# Substitutions in a minibinder against a FAS1-like dehydratase domain

The target was a FAS1-like dehydratase domain-containing protein from Chloroflexota. Its site combined an exposed β-strand edge, a neighbouring helical surface and the loops around them.

Target sequence: MAEREVTLEDLRKQIGKEGPPVTVEIEKGMIRRFVHAVDDPNPLWRDAEYARKTKYGGIIAPPYLLCAAMILTEPTDPKAPPGFMTPSIPDMKLPQNLKGILDGGGEWEIYKPMKVGDVITARTKLANIYERQGKIGKMYFYVSETNIVNQRNEQVAKATGTLILYA

Starting binder, 70 residues: MRFTLGGILFEVDDGDDLLDPFADDDPNRAILIRATPLYEGTEDPFNFDDIDEDAELVIIPLGVYRVPRR

Predicted complex (target, then binder):
Amino acid sequence: MAEREVTLEDLRKQIGKEGPPVTVEIEKGMIRRFVHAVDDPNPLWRDAEYARKTKYGGIIAPPYLLCAAMILTEPTDPKAPPGFMTPSIPDMKLPQNLKGILDGGGEWEIYKPMKVGDVITARTKLANIYERQGKIGKMYFYVSETNIVNQRNEQVAKATGTLILYA
Amino acid sequence: MRFTLGGILFEVDDGDDLLDPFADDDPNRAILIRATPLYEGTEDPFNFDDIDEDAELVIIPLGVYRVPRR
């Protein structure tokens, strides 16, 4: 009995698939821990007294918080699965004989500052799948696109990320 | 601004002289950030054609880890 081989065309039928929304509150401790880890001295996110006197009226998150830390916090939804938090697309069809997965990196566009107490919602979709033949075998590139809005329905950020699967 | 965290190089295009990267309230402006994973065993982190077949590749999930509470 012959099994049907999964083709790139089969995998590409998933383009447009969306994951569930992920909602996160921006917390003071989240900002503090990350800013200290990268040793960023900027008082806008480091010094509450300084920040209180700015047009923001308080601490704001650095622009890089989302790409480096936001998806690392626990969701507030008690039914969310345990573990690391990332906007994701569940139940994706993957290539057969998969040997490994690599982080292909990403790009972020940050439009608006986030303040402590803001509630952001991230929604991710599968934007593209393509392949390349590499030295270690065939490689598949799963490209995601994430849109992030705040509690006022204002777009805060947009990101693309790439997951590299090789067989 | 540049920094490395978890084997990933982050490059933030936030303006050379700006203390406040959001100071210009221009709706058509965005702060651009690129995240580039740095893998050992390659001369170019995105050129997998040069990876030695015997190299062990470290798989780091994109942006996934549990943040300590405090």

At the outset, the binder's third strand paired with target G106, W108 and I110. Its first two strands lay against the helices, and its loop from L19 to A23 reached target loops nearby.

All structures and binding changes here were computed, not measured in the lab. Each step altered the working design, the best binder up to that point. Residues are the binder's unless assigned to the target.

## Step 1: D20R, I60T, P68W

D20 lay against target L44 and hydrogen-bonded to target Y56, I60 grazed target D103, and P68 had no consistent partner. With these substitutions, the predicted result was a loss of binding. The variant could not be placed reliably. Reversing the charge of D20, the most engaged of the three, was the likeliest cause.

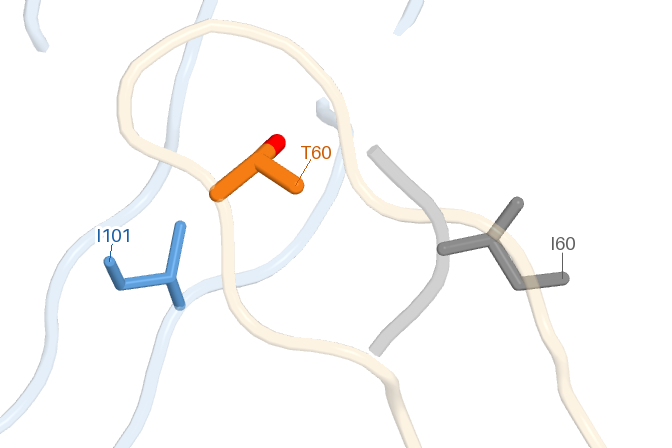
I60T near target I101, with the old side chain in gray, the new in orange and target residues in blue. Throughout, dashed lines are the polar contacts of just the one model drawn; the text follows the consensus of the predictions, so the two can differ.

## Step 2: F22H, A30F, I33L, L62N

F22 nestled among target I60, P63, I110, K112 and P113, and A30 met target E109 and Y111. I33 contacted target P63, Y64, C67 and I110, while L62 skimmed target T86 and D103. When all four were changed, predicted binding went down. No dependable complex emerged. A polar histidine may have suited the largely nonpolar F22 pocket poorly, though the other changes could have contributed.

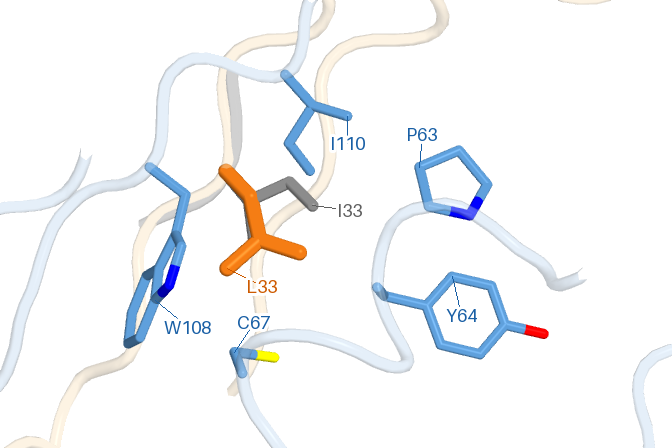
I33L with target P63, Y64, C67, W108 and I110.

## Step 3: F46N, L62W, P68Q

F46 brushed target G104, L62 was equally peripheral, and P68 was free. Compared with the working design, the variant was predicted to preserve affinity, and it was not kept. W62 reached target I71, while N46 and Q68 found no partner, suggesting that these positions contributed little.

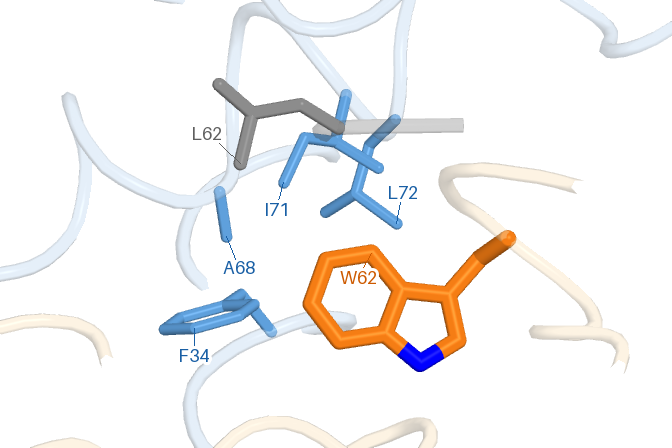
L62W with target F34, A68, I71 and L72.

## Step 4: L19D, L32R, I33V, Y65R

The L19 backbone hydrogen-bonded to target N42, L32 rested on target E109, I33 lay over the helix, and Y65 grazed target M85. The modelled result was essentially no change in binding, so the working design stood.

In a shifted pose, D19 kept the backbone bond, R32 formed a salt bridge with target E109, and R65 was unengaged. The shorter V33 retained its strand pairing and target C67 but lost its other partners. Gains and losses may have cancelled.

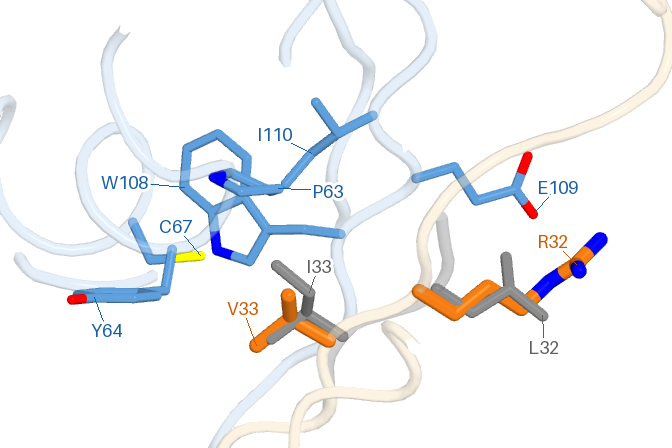
I33V and L32R with target P63, Y64, C67, W108, E109 and I110.

## Step 5: I31V, F46E

I31 touched target P63 and paired with the backbone of target I110, while F46 sat at the margin. With both replaced, predicted binding stayed flat, and neither substitution was adopted. The binder moved, and E46 brushed target K135. V31 kept both partners, probably because valine is also β-branched and comfortable in a strand.

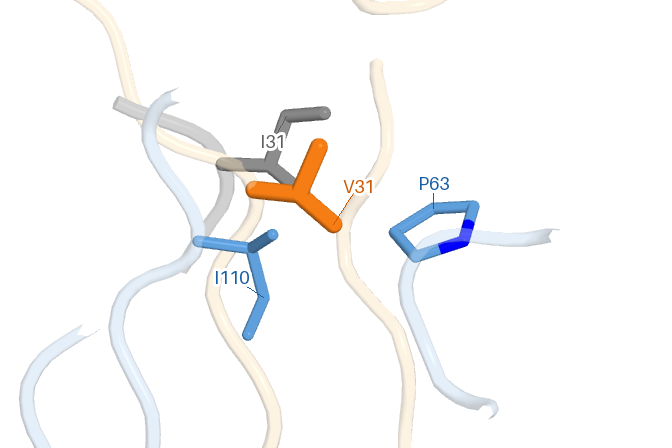
I31V with target P63 and I110.

## Step 6: F22I

This step changed only the ring lying between target I60, P63, I110, K112 and P113. F22I was predicted to reduce affinity sharply, and the binder's placement became uncertain. Since isoleucine is also hydrophobic, the pocket apparently needed the reach and flat face of phenylalanine.

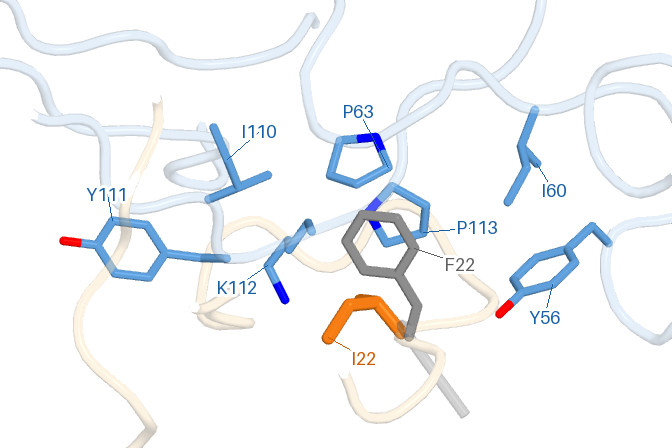
F22I with target Y56, I60, P63, I110, Y111, K112 and P113.

## Step 7: L62M, Y65W, R70K

L62 and Y65 made only glancing contacts, and R70 had no regular partner. The predicted result was about the same binding, and the variant was set aside. The binder repositioned and W65 met target L163, but M62 and K70 remained peripheral. The new aromatic contact brought no evident net benefit.

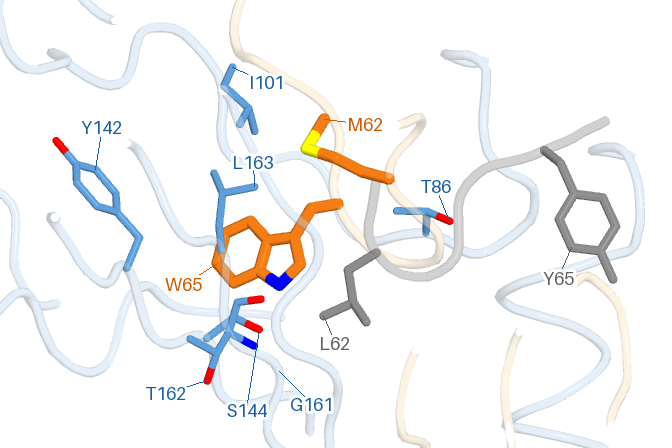
L62M and Y65W with target residues including T86, I101, Y142 and L163.

## Step 8: A35V

A35, in the pairing strand, shared backbone hydrogen bonding with target G106. With valine there, predicted binding went up, and this became the working design. V35 kept that pairing and added no clear contact, so the contacts did not explain the gain. Valine's greater preference for β-strands may have steadied the segment.

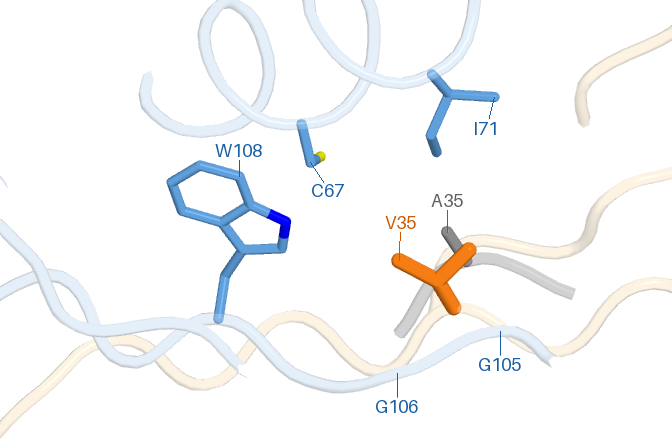
A35V with target C67, I71, G105, G106 and W108.

## Step 9: F3D, F48Y, D52P

In the new working design, F3 lay on target V38, F48 met target I164, and D52 was free. The trio was predicted to reduce affinity.

Y48 added target M139 and F141, and P52 grazed target I136. However, D3 disengaged, and as the binder shifted, M1 and L5 lost contacts too. A carboxylate probably suited the nonpolar helical surface poorly.

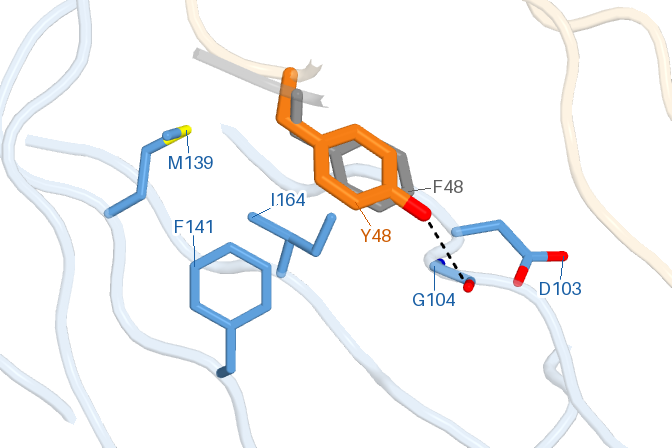
F48Y with target D103, G104, M139, F141 and I164.

## Step 10: G6D, L18P, F48P, D49L

G6 skimmed target L72, L18 was unengaged, F48 touched target I164, and D49 hovered by target G134 and K135. The computed result was an improvement in binding, and all four were carried forward.

In an adjusted pose, D6 settled against target L72, P18 brushed target N42, and P48 retained target I164. L49 met target R132, G134 and F141 and formed backbone hydrogen bonding with target K135. This new foothold was a plausible source of the gain, although no substitution was tested alone.

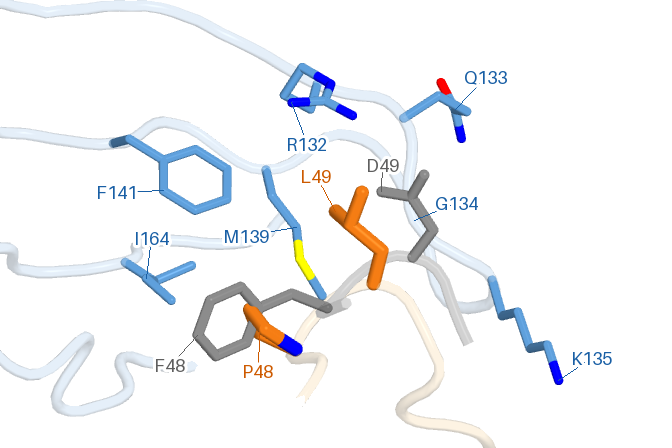
D49L and F48P with target R132, G134, K135, M139, F141 and I164.

## Step 11: M1V, A23Q

M1 rested on target D40 and Y64, while A23 lightly touched target K55 and Y56. With the pair applied, predicted binding fell. Q23 made a backbone hydrogen bond to target K55, but V1 had no partner. The binder shifted and F3 and L5 lost helical contacts, which may have outweighed the gains elsewhere.

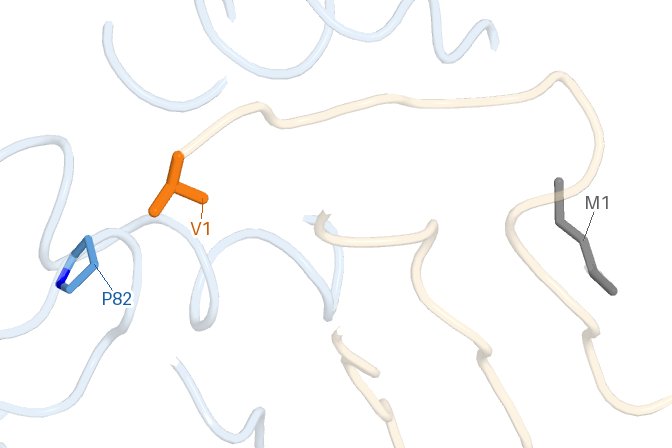
M1V near target P82.

## Step 12: I31V, L62D

I31 contacted target P63 and I110, and L62 grazed target D103. Relative to the working design, these substitutions were predicted to preserve affinity, and they were not retained. Despite some repositioning, V31 again kept isoleucine's contacts, while D62 was unengaged. Both positions appeared tolerant.

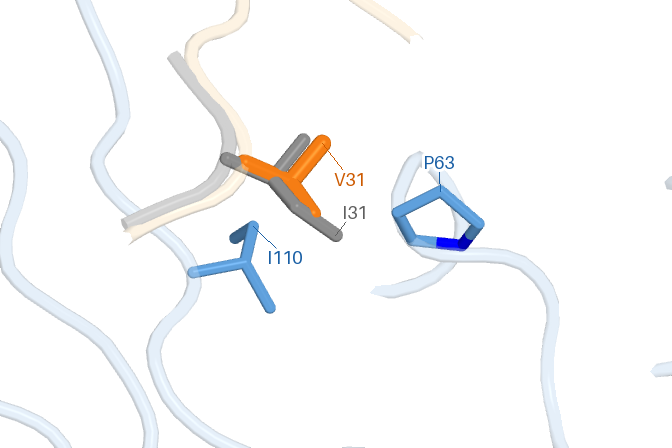
I31V with target P63 and I110.

## Step 13: P21T, Y65F, V67E

P21 sat against target W45 and P63, Y65 now met target M92 and L163, and V67 touched target I101. The predicted result was a loss of binding. The binder moved, and none of the replacements held a contact. Removing proline's rigid ring or putting a charge beside a nonpolar residue could each have been responsible.

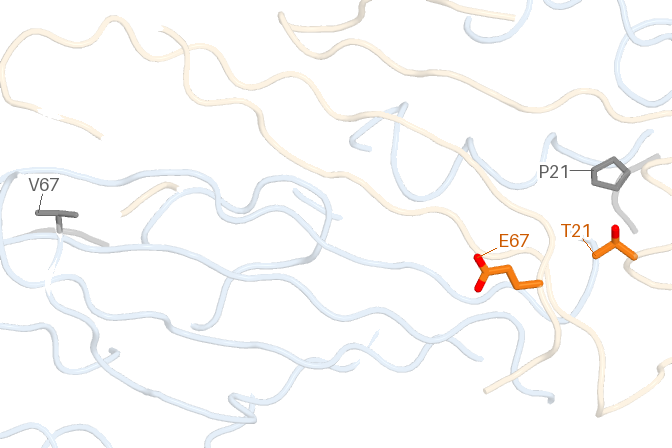
P21T and V67E, with no target residue near enough to be drawn.

## Step 14: D44E, L62D

D44 had no consistent partner, and L62 still skimmed target D103. With both changed, predicted binding rose, giving a new working design.

E44 stayed free and D62 only brushed target I71. Elsewhere, F46 gained target L102, and Y65 gained target L102 and D103, while some other contacts lapsed. L62D had brought no gain alongside I31V, so D44E or the combination may have acted indirectly.

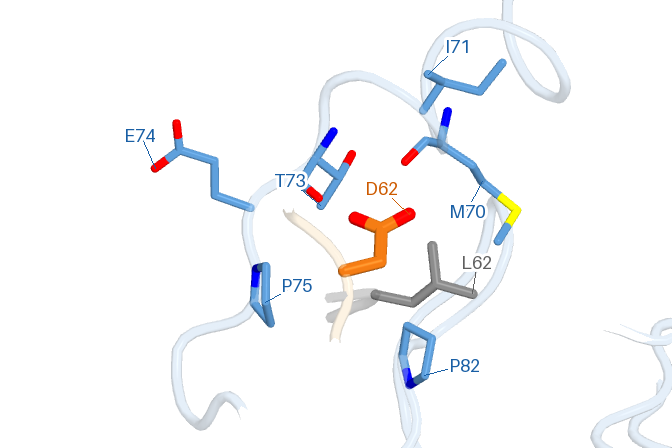
L62D with target M70, I71, T73, E74, P75 and P82.

## Step 15: M1H, F46V, D52P

M1 lay on target D40 and Y64, F46 met target L102, and D52 grazed target I136. The set was predicted to enhance affinity and was carried forward.

H1 and V46 gave up their contacts and P52 stayed marginal, while P48 gained target M139. The contacts offered little explanation, though they suggested that the packing of M1 was dispensable.

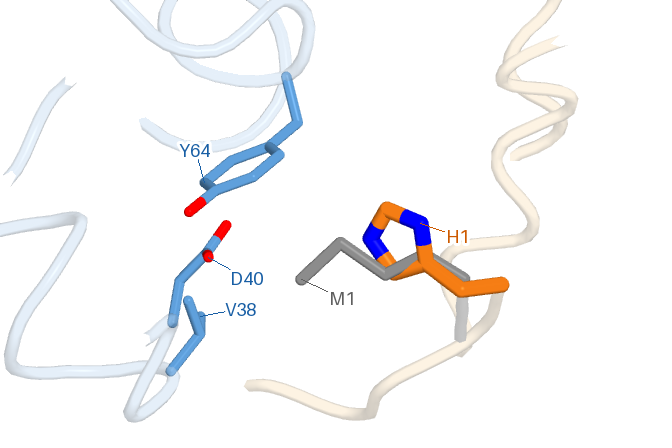
M1H with target V38, D40 and Y64.

## Step 16: H1M, D6G, Y65R

H1 was free, D6 touched target L72, and Y65 now lay across target I101, L102, D103 and L163. The modelled result was weaker binding.

M1 regained its old partners and G6 hydrogen-bonded through its backbone to target D77. R65 disengaged, however, and neighbouring R66 lost its pairing with target I101. Y65R had been tolerated in step 4, when the tyrosine was peripheral, so the ring had probably become more important since.

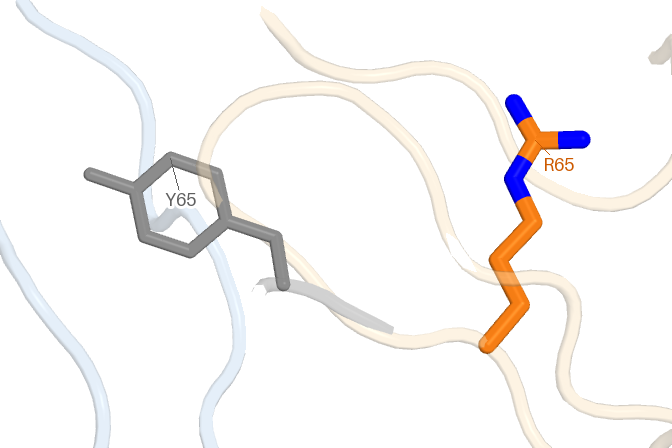
Y65R, with no target residue close enough to appear.

## Step 17: F3W, A30S, L49N, L57M

F3 contacted target V38 and Y64, and A30 met target E109 and Y111. L49 held target K135 and F141, and L57 touched target Y166. With these four replaced, predicted binding dropped.

M57 added target G100 and I101, but W3 lost target V38, S30 lost target E109, and N49 let go entirely. L5, I8 and F10 also lost helical contacts. Reduced nonpolar packing on both flanks was a likely reason.

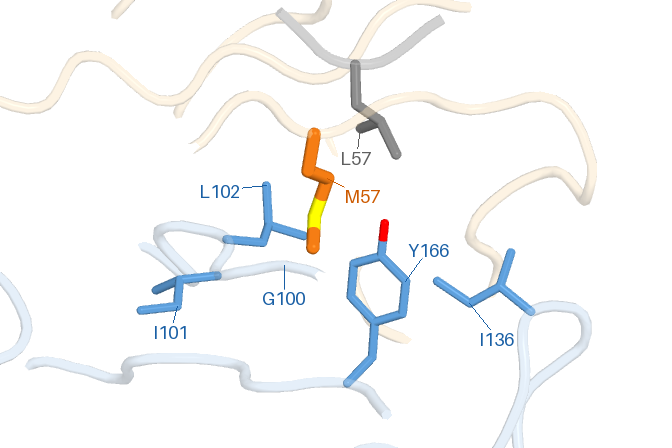
L57M with target G100, I101, L102, I136 and Y166.

## Step 18: F3Y, R34E, I51V

F3 lay on the helices, R34 formed a salt bridge with target E107, and I51 touched target I136. The variant was predicted to reduce affinity greatly.

V51 kept its partner, but Y3 lost target V38, and L5, I8 and F10 again lost helical contacts. E34 placed a negative charge beside target E107. Turning attraction into repulsion was the likeliest culprit, though it was not isolated.

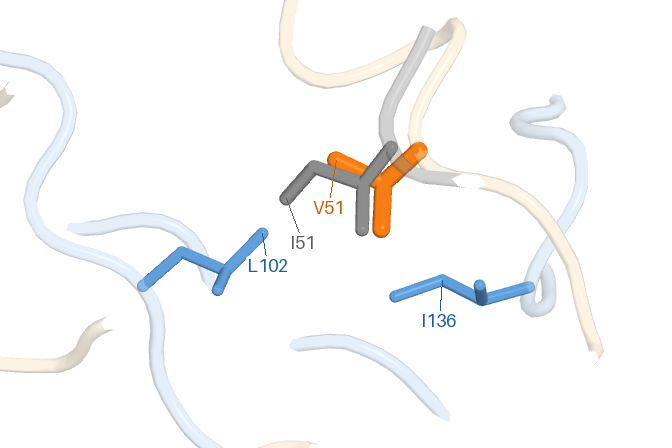
I51V with target L102 and I136.

## Step 19: I8E, F22M, D50Y, I51Y

I8 touched target I71, F22 filled its pocket, D50 brushed target K135, and I51 met target I136. The predicted result was a large loss of binding.

In a displaced pose, E8 approached the like charge of target D103, and neither tyrosine found a partner. M22 kept only target K112 and P113. This fitted a need for phenylalanine there, although the other substitutions probably added to the loss.

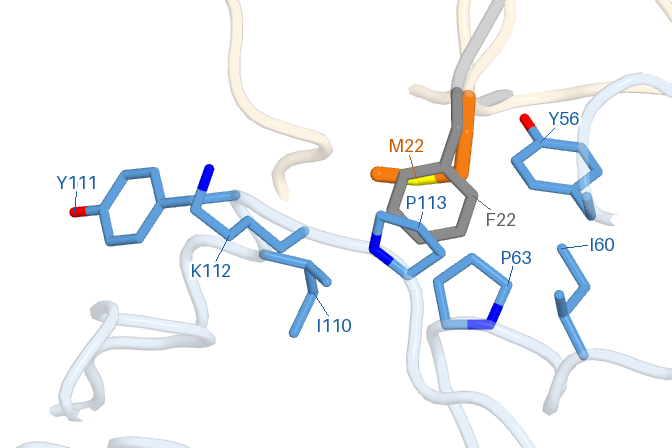
F22M with target Y56, I60, P63, I110, Y111, K112 and P113.

## What the predictions favored

The best design came from step 15 and carried M1H, G6D, L18P, A35V, D44E, F46V, F48P, D49L, D52P and L62D. Its interface was modelled confidently, and it was predicted to bind far better than the starting binder.

Final sequence: HRFTLDGILFEVDDGDDPLDPFADDDPNRAILIRVTPLYEGTEEPVNPLDIPEDAELVIIPDGVYRVPRR

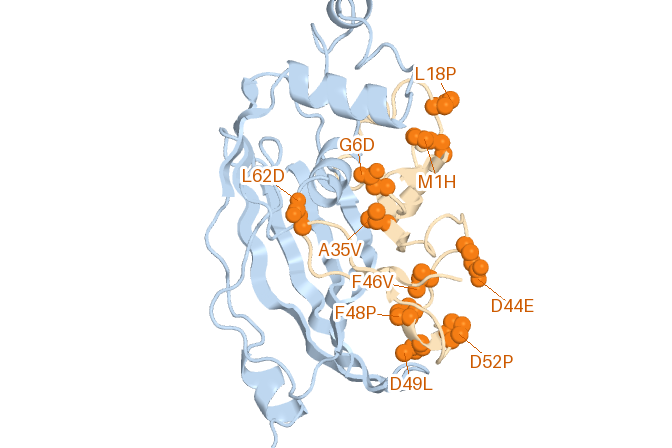
The final complex, with the target in pale blue, the binder in pale orange and side chains that differ from the start as orange spheres.

The predictions favored a binder strand paired with target G106, W108 and I110, with β-branched residues at 31, 33 and 35 and a positive R34 facing target E107. Beside it, they favored F22 in the pocket around target P63 and I110, supported by D20 and P21. The best evidence concerned F22 and V35, since only those positions were changed singly.

The flanks favored mostly nonpolar side chains: F3, L5, I8 and F10 on the helices, P48, L49 and I51 around target I136, F141 and I164, and the Y65 ring near target L102 and L163. Positions 46 and 62 accepted varied chemistry. The changes to avoid, according to the predictions, were replacing F22, placing acids near target E107 or at positions 3 and 8, and exchanging well-seated nonpolar residues on the flanks for polar ones.